User: The target is a winged helix-turn-helix DNA-binding protein from Prolixibacteraceae, possibly a single domain of it. Where does this antibody Fv sit on it?

Target sequence: MARIKDKTEKKIVQFLDENGPSFLGEVVKELKLSYSKGLEHVTQLLSKGIIKHSDPPLQYELNSEQK

Starting Fv: VH: QVQLVQSGAEVKKPGASVKVSCKGSGYDFGKYSHHWVRQAPGQRLEWIGEIFPILRYIKYNQKFKGRVTLTVDISASTAYMELSSLRSEDTAVYYCARAIESADIPNALDIWGQGTLVTVSS VL: DVVMTQSPLSLPVTPGEPASISCRSSQSLVSRLGNIYLNWYLQKPGQSPQLLIYGASNRASGVPDRFSGSGSGTDFTLKISRVEAEDVGVYYCMQSLQSPWTFGQGTKVEIK

Modelled complex:
Amino acid sequence: MARIKDKTEKKIVQFLDENGPSFLGEVVKELKLSYSKGLEHVTQLLSKGIIKHSDPPLQYELNSEQK
Amino acid sequence: QVQLVQSGAEVKKPGASVKVSCKGSGYDFGKYSHHWVRQAPGQRLEWIGEIFPILRYIKYNQKFKGRVTLTVDISASTAYMELSSLRSEDTAVYYCARAIESADIPNALDIWGQGTLVTVSS
Amino acid sequence: DVVMTQSPLSLPVTPGEPASISCRSSQSLVSRLGNIYLNWYLQKPGQSPQLLIYGASNRASGVPDRFSGSGSGTDFTLKISRVEAEDVGVYYCMQSLQSPWTFGQGTKVEIK
Repeated sequence: MARIKDKTEKKIVQFLDENGPSFLGEVVKELKLSYSKGLEHVTQLLSKGIIKHSDPPLQYELNSEQK
Repeated sequence: QVQLVQSGAEVKKPGASVKVSCKGSGYDFGKYSHHWVRQAPGQRLEWIGEIFPILRYIKYNQKFKGRVTLTVDISASTAYMELSSLRSEDTAVYYCARAIESADIPNALDIWGQGTLVTVSS
Repeated sequence: DVVMTQSPLSLPVTPGEPASISCRSSQSLVSRLGNIYLNWYLQKPGQSPQLLIYGASNRASGVPDRFSGSGSGTDFTLKISRVEAEDVGVYYCMQSLQSPWTFGQGTKVEIK
């Protein structure tokens, strides 16, 4: 798993590890993020390959294939 | 003012293709999911698919997979839906709509275009 | 696909009287985290649909407080406390928990 330096991104990864595939709205609700901030961090985690889109519906999950 | 404005009505022959445009204004177009929904005469609303530009995500209703293509031009704030191999049962009003995936609005379609009538007649 | 079933399909009402619309889903619309993915739309004559209620019970911006939504799991209700002439149209429930997103058949509300 790639090293994550951002504290919020670590929390997102931990949230997905504990809860499995989740909508962006669920991530931002539970971590008390704005929509804009949640989208920014999810985009970064996607670009790093740490998370991926789940199978339908559009959700986010950890990318175990990057190990 | 947040709005979606669609291209005008189309009349097509069976076997042709149609491409409907949907121009957004008043918001950062690439940061929102855009959906396509149609309504044939006397039928319920039917979800066609979605595209989320900056997430590079596209999902189609499997009913339309292979005939529908969703694209976006972020610089023009415009989404497109192309439907090929048209049949008479594709006659419907086609809507685009915006959604956000947020805690406040869980996957709701909060802004709708005015609709585009596509008529497929032989 | 999640099947959405509305009742009644036609609802003639007298102005000033209450109206109630039921929506049932073939599967729960509550996510593992407790969020409800049931939305209501109104399509007025000649218009595109407009969002009324999201998350089963939250009014969209500009929606009068005579509209209320309730329910969880698989059973949902939209209520209009006092129907006005401007409330005529077709009401749709929609689920957005699972792909494809699916709508009910619609309930046509009209003044009798």

Reply: The site spans helical residues such as E26, K29 and L39, a loop around F23, and a stretch from strand residue H53 to loop residue L58. All structures and binding outcomes here are computed, not measured. Binder residues carry H: for heavy chain or L: for light, target residues have no prefix, and numbering is sequential along each chain. Each round starts from the incumbent, the best design so far.

User: Give me a call on H:E101D with L:L33D: keep, cut, or indifferent?

Reply: Cut; predicted binding worsens. In CDR-H3, H:D101 trades packing against L24 for hydrogen bonds to the backbone of L24 and G25. In CDR-L1, L:L33 lies against F15 and E26, whereas aspartate loses F15 and puts a negative charge beside E26. Repulsion is a plausible cause, though the substitutions are not separated.

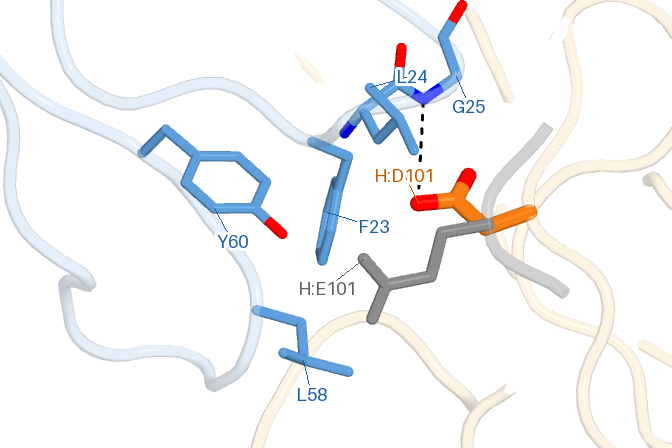
H:E101D, with the old side chain gray, the new one orange, and target residues including L24 and G25 blue. Dashes in these pictures mark polar contacts in a single prediction; only those that persist from model to model count as bonds in the text.

User: Which direction does affinity move with L:R32S and L:Y37L?

Reply: Downward, in the prediction. L:R32 rests against N19 and hydrogen-bonds to its backbone, while serine hardly reaches it. Also in CDR-L1, leucine preserves the contact of L:Y37 with F23 but has no hydroxyl to bond with E26. Losing these polar links probably costs binding.

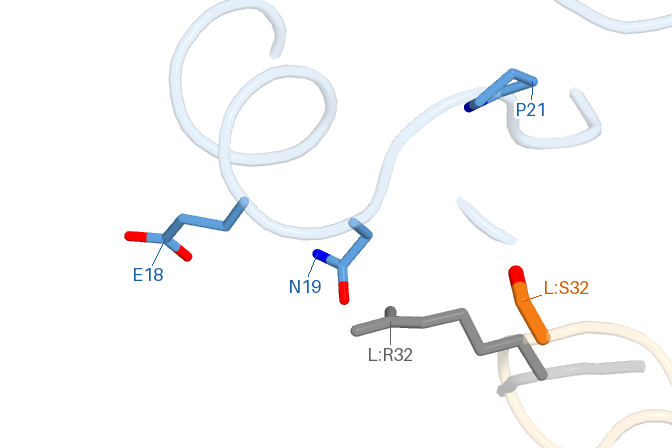
L:R32S beside target E18, N19 and P21.

User: Do H:I100L and L:L33N compromise binding relative to the incumbent?

Reply: Yes, they compromise predicted binding. H:I100 in CDR-H3 has no steady target contact, while asparagine replaces the leucine lying against F15 and E26. The new pose is too uncertain for contacts to explain the loss.

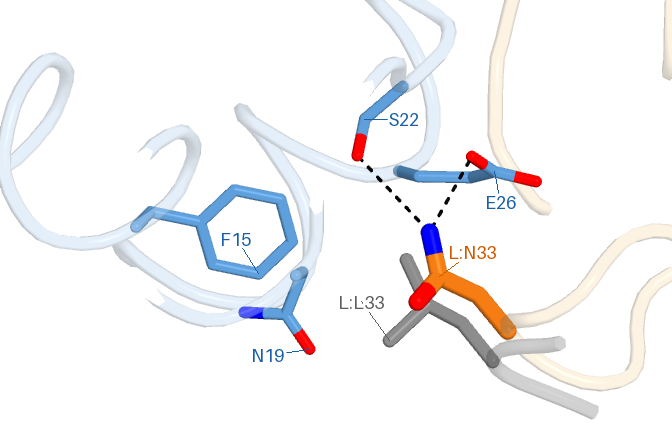
L:L33N with target F15, N19 and E26.

User: Do H:I100T and L:S31E give better affinity than the incumbent has?

Reply: No, poorer predicted affinity. L:S31 in CDR-L1 hydrogen-bonds to E26, so a glutamate there might repel that acid. No reliable pose supports this inference, and H:I100T may contribute.

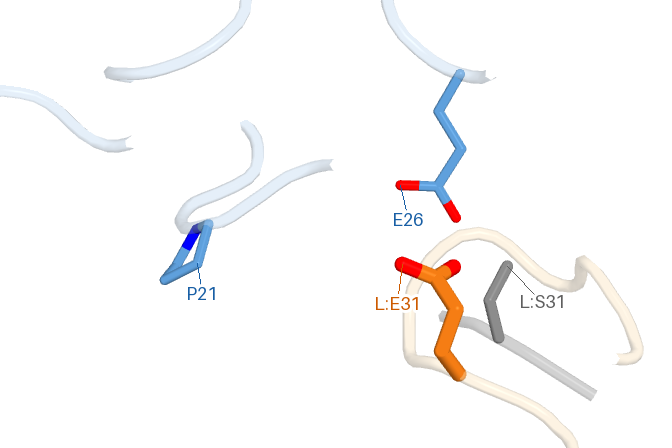
L:S31E near target P21 and E26.

User: Does H:I100Y strengthen or weaken the complex?

Reply: Neither, as modelled. Like isoleucine, tyrosine makes no lasting target contact here, which may explain the tolerance, although L:S99 loses touch with P57. The starting design remains the incumbent.

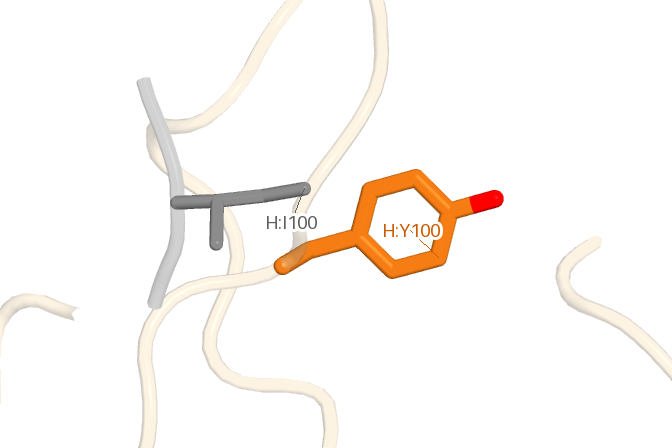
H:I100Y, with the old binder laid onto the new pose and no target residue close enough to draw.

User: Keep, cut, or indifferent on H:L55P with L:N58S?

Reply: Cut; computed binding worsens. H:L55 in CDR-H2 touches L39 and makes a backbone hydrogen bond to H53, while L:N58 in CDR-L2 has no steady contact. Proline restricts the backbone and lacks an amide hydrogen, so it could disturb CDR-H2, but the pose is too uncertain to tell.

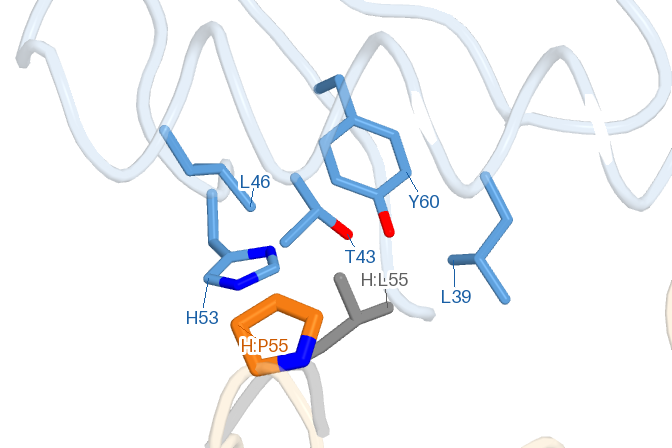
H:L55P among target L39, L46 and H53.

User: Which way does affinity move with L:S31R?

Reply: Upward, by prediction, and this becomes the incumbent. Where serine hydrogen-bonds to E26, arginine forms a salt bridge with it, lies against F23 and bonds to the P21 backbone. L:N35 and L:Y37 give up their hydrogen bonds to E26, while L:L33 gains a backbone bond to K29. Arginine's reach and positive charge appear to suit this acidic spot.

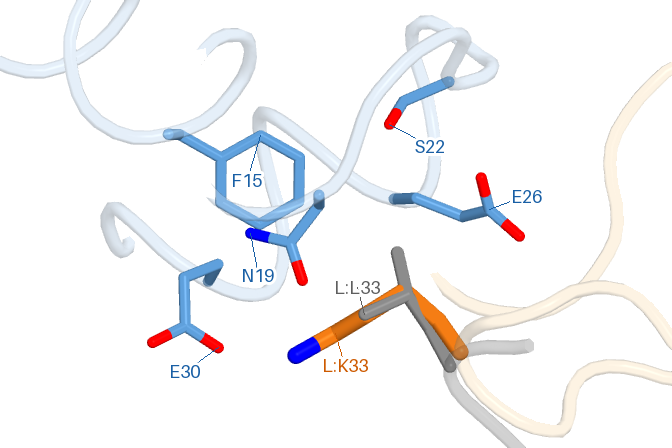
L:L33K with target F15, E26 and E30.

User: Before that substitution is carried forward, take the round that precedes it, made from the starting design. Do H:S102L and L:L33K compromise binding relative to that design?

Reply: Yes, predicted binding suffers, and both are dropped. H:S102 in CDR-H3 only grazes G25 and Y35, while L:L33 meets F15 and E26. Lysine might seem suited to the nearby acids, but without a dependable pose, contacts cannot explain the loss or assign it to either substitution. Only L:S31R goes forward.

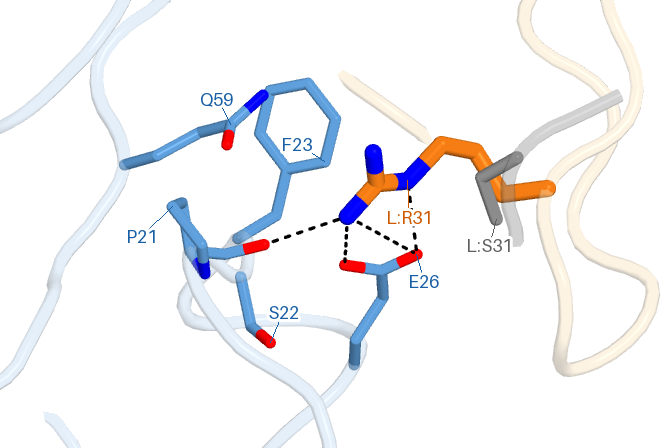
L:S31R against target P21, F23 and E26.

User: Do H:Y57T and L:S96T give better affinity than the incumbent carrying L:S31R?

Reply: No, poorer modelled affinity. H:Y57 in CDR-H2 lies against H53 and L58 and bonds to the L58 backbone. Threonine retains only H53, and the H:L55 backbone bond also disappears. L:S96 in CDR-L3 is marginal to the interface, as is its replacement, so the shorter heavy-chain residue seems the likelier cause.

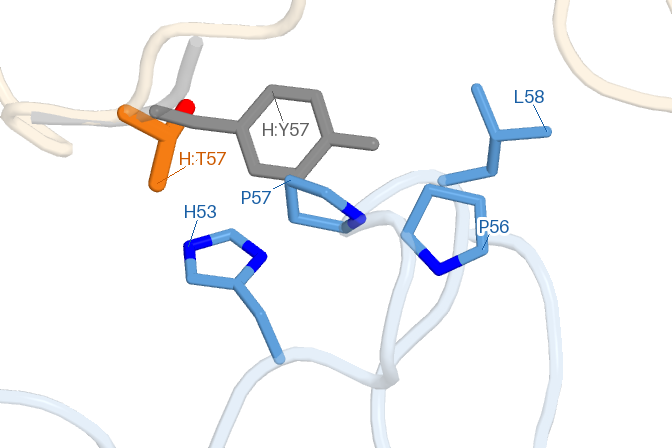
H:Y57T beside target H53 and L58.

User: Do L:R31Q and L:Q98P strengthen or weaken the complex?

Reply: They weaken the predicted complex. L:Q31 still touches F23 and E26 but loses the salt bridge and the P21 backbone bond. In CDR-L3, L:Q98 and its replacement only brush the target near P56. The missing charge may matter, though proline could also alter its loop.

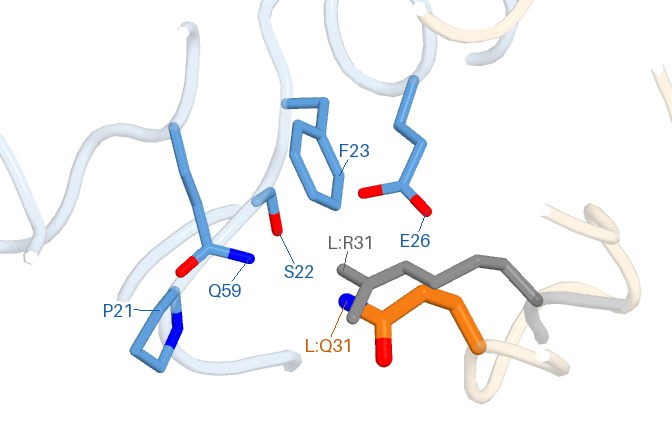
L:R31Q with target P21, F23 and E26.

User: Give me a call on H:L55V with L:L33Y: keep, cut, or indifferent?

Reply: Keep; predicted binding improves, and both join the incumbent. H:V55 exchanges contact with L39 for L46 while preserving the packing and backbone bond at H53. L:Y33 leaves F15 and loses the backbone bond to K29, but lies along E26, K29 and E30, hydrogen-bonding to E30. A ring tipped with a hydroxyl plausibly suits this polar helix face, though either substitution could supply the gain.

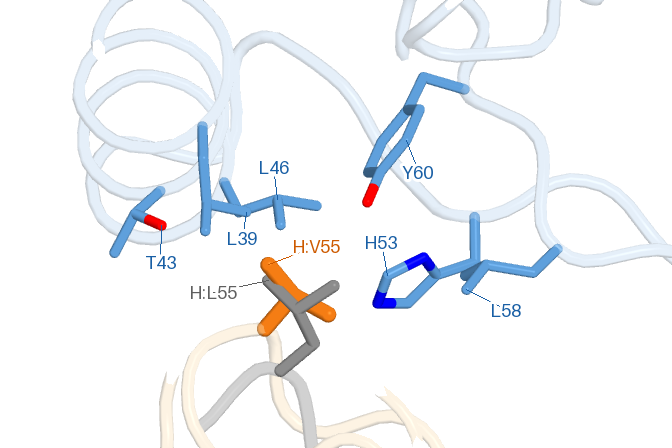
H:L55V among target L39, L46 and H53.

User: Which direction does affinity take with H:H35M and H:Y57R?

Reply: Upward, as computed, making this the incumbent. In CDR-H1, H:M35 reaches P57, where histidine has no steady contact, and H:W47 and H:E50 close in on that proline too. H:R57 keeps H53 and trades packing against L58 for hydrogen bonds to the S54 and D55 backbone. Together they seem to grip this loop better, despite L:R32 losing polar contacts elsewhere.

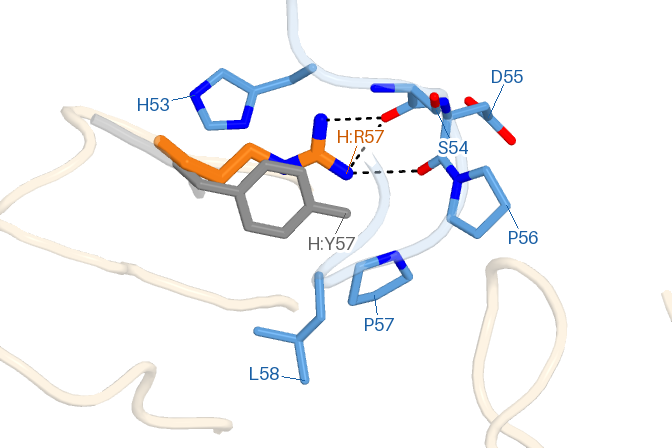
H:Y57R alongside target H53, S54 and D55.

User: Do H:V55W and H:A103L compromise binding?

Reply: Yes, severely, in the prediction. H:V55 fits against L46 and H53, and H:A103 in CDR-H3 against K29. Both replacements are bulkier, so crowding is plausible, but no trustworthy pose shows whether either one clashes.

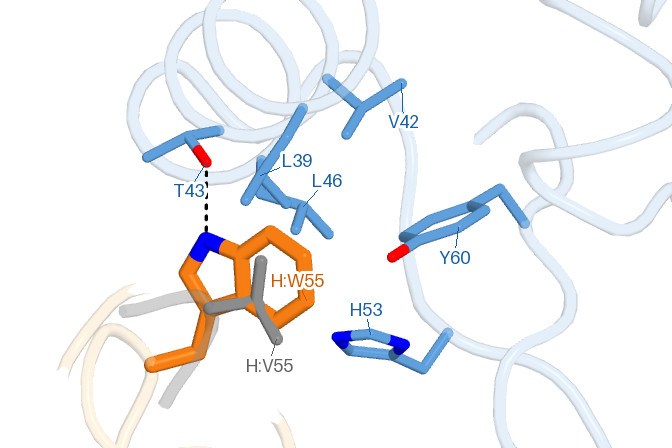
H:V55W among target L39, L46 and H53.

User: Do L:R31S and L:Y33L give better affinity than the incumbent has?

Reply: No, about equal predicted affinity, so the incumbent stays. These reversions remove the salt bridge to E26 and the bonds to P21 and E30. In exchange, L:S31 hydrogen-bonds to E26, L:L33 meets F15, N19 and E26, and L:N35 regains bonds to E26 and K29. With this heavy chain, CDR-L1 apparently has comparable alternative arrangements.

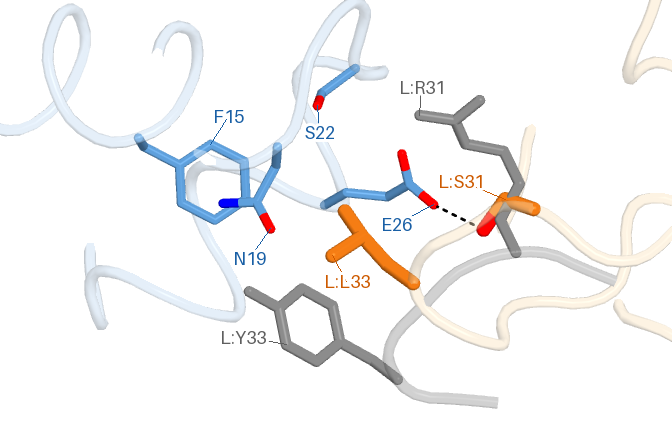
L:Y33L and L:R31S near target F15, N19 and E26, with the old binder laid onto the new pose.

User: Does H:R57Y strengthen or weaken the complex?

Reply: It greatly weakens the modelled complex. Tyrosine retains H53 but loses the backbone bonds to S54 and D55, and H:M35 parts from P57. This lone substitution shows that arginine matters in this background, perhaps by holding the target loop against the methionine.

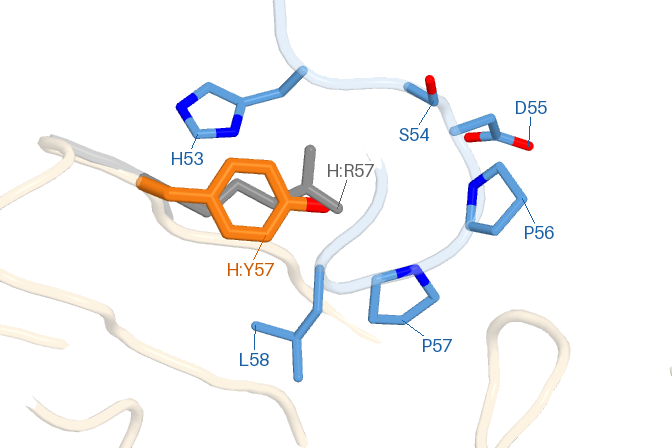
H:R57Y with target H53, S54, D55 and P57.

User: Which design comes out best, and what does this target want from a binder?

Reply: The best carries H:H35M, H:L55V, H:Y57R, L:S31R and L:L33Y. It is predicted to bind far better than the start, with a confidently modelled interface.

Final Fv: VH: QVQLVQSGAEVKKPGASVKVSCKGSGYDFGKYSHMWVRQAPGQRLEWIGEIFPIVRRIKYNQKFKGRVTLTVDISASTAYMELSSLRSEDTAVYYCARAIESADIPNALDIWGQGTLVTVSS VL: DVVMTQSPLSLPVTPGEPASISCRSSQSLVRRYGNIYLNWYLQKPGQSPQLLIYGASNRASGVPDRFSGSGSGTDFTLKISRVEAEDVGVYYCMQSLQSPWTFGQGTKVEIK

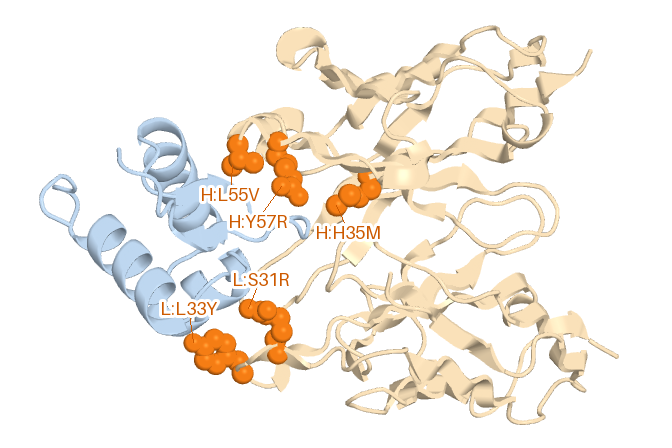
The whole final complex, with the target pale blue, the binder pale orange and side chains that differ from the start as orange spheres.

The predictions favor a hold on the stretch from H53 to L58. The clearest preference is H:R57, a long hydrogen-bond donor that reaches the target backbone. Around it, H:M35, H:W47 and L:W101 offer nonpolar surface to P57, H:F52 and H:I54 cover L39, and a modest aliphatic residue, H:V55, fits by L46 and H53.

At E26, they favor hydrogen-bond donors with packing alongside: L:R31 with L:Y33, or L:S31 with L:L33, which does about as well with the final heavy chain. They also support retaining L:R32 by N19 and L:Y37 by F23.

They disfavor acids near E26, asparagine or lysine in place of L:L33, glutamine in place of L:R31, threonine at the H:R57 position, and proline or tryptophan at the H:V55 position. These warnings all come from paired substitutions, so each remains tentative.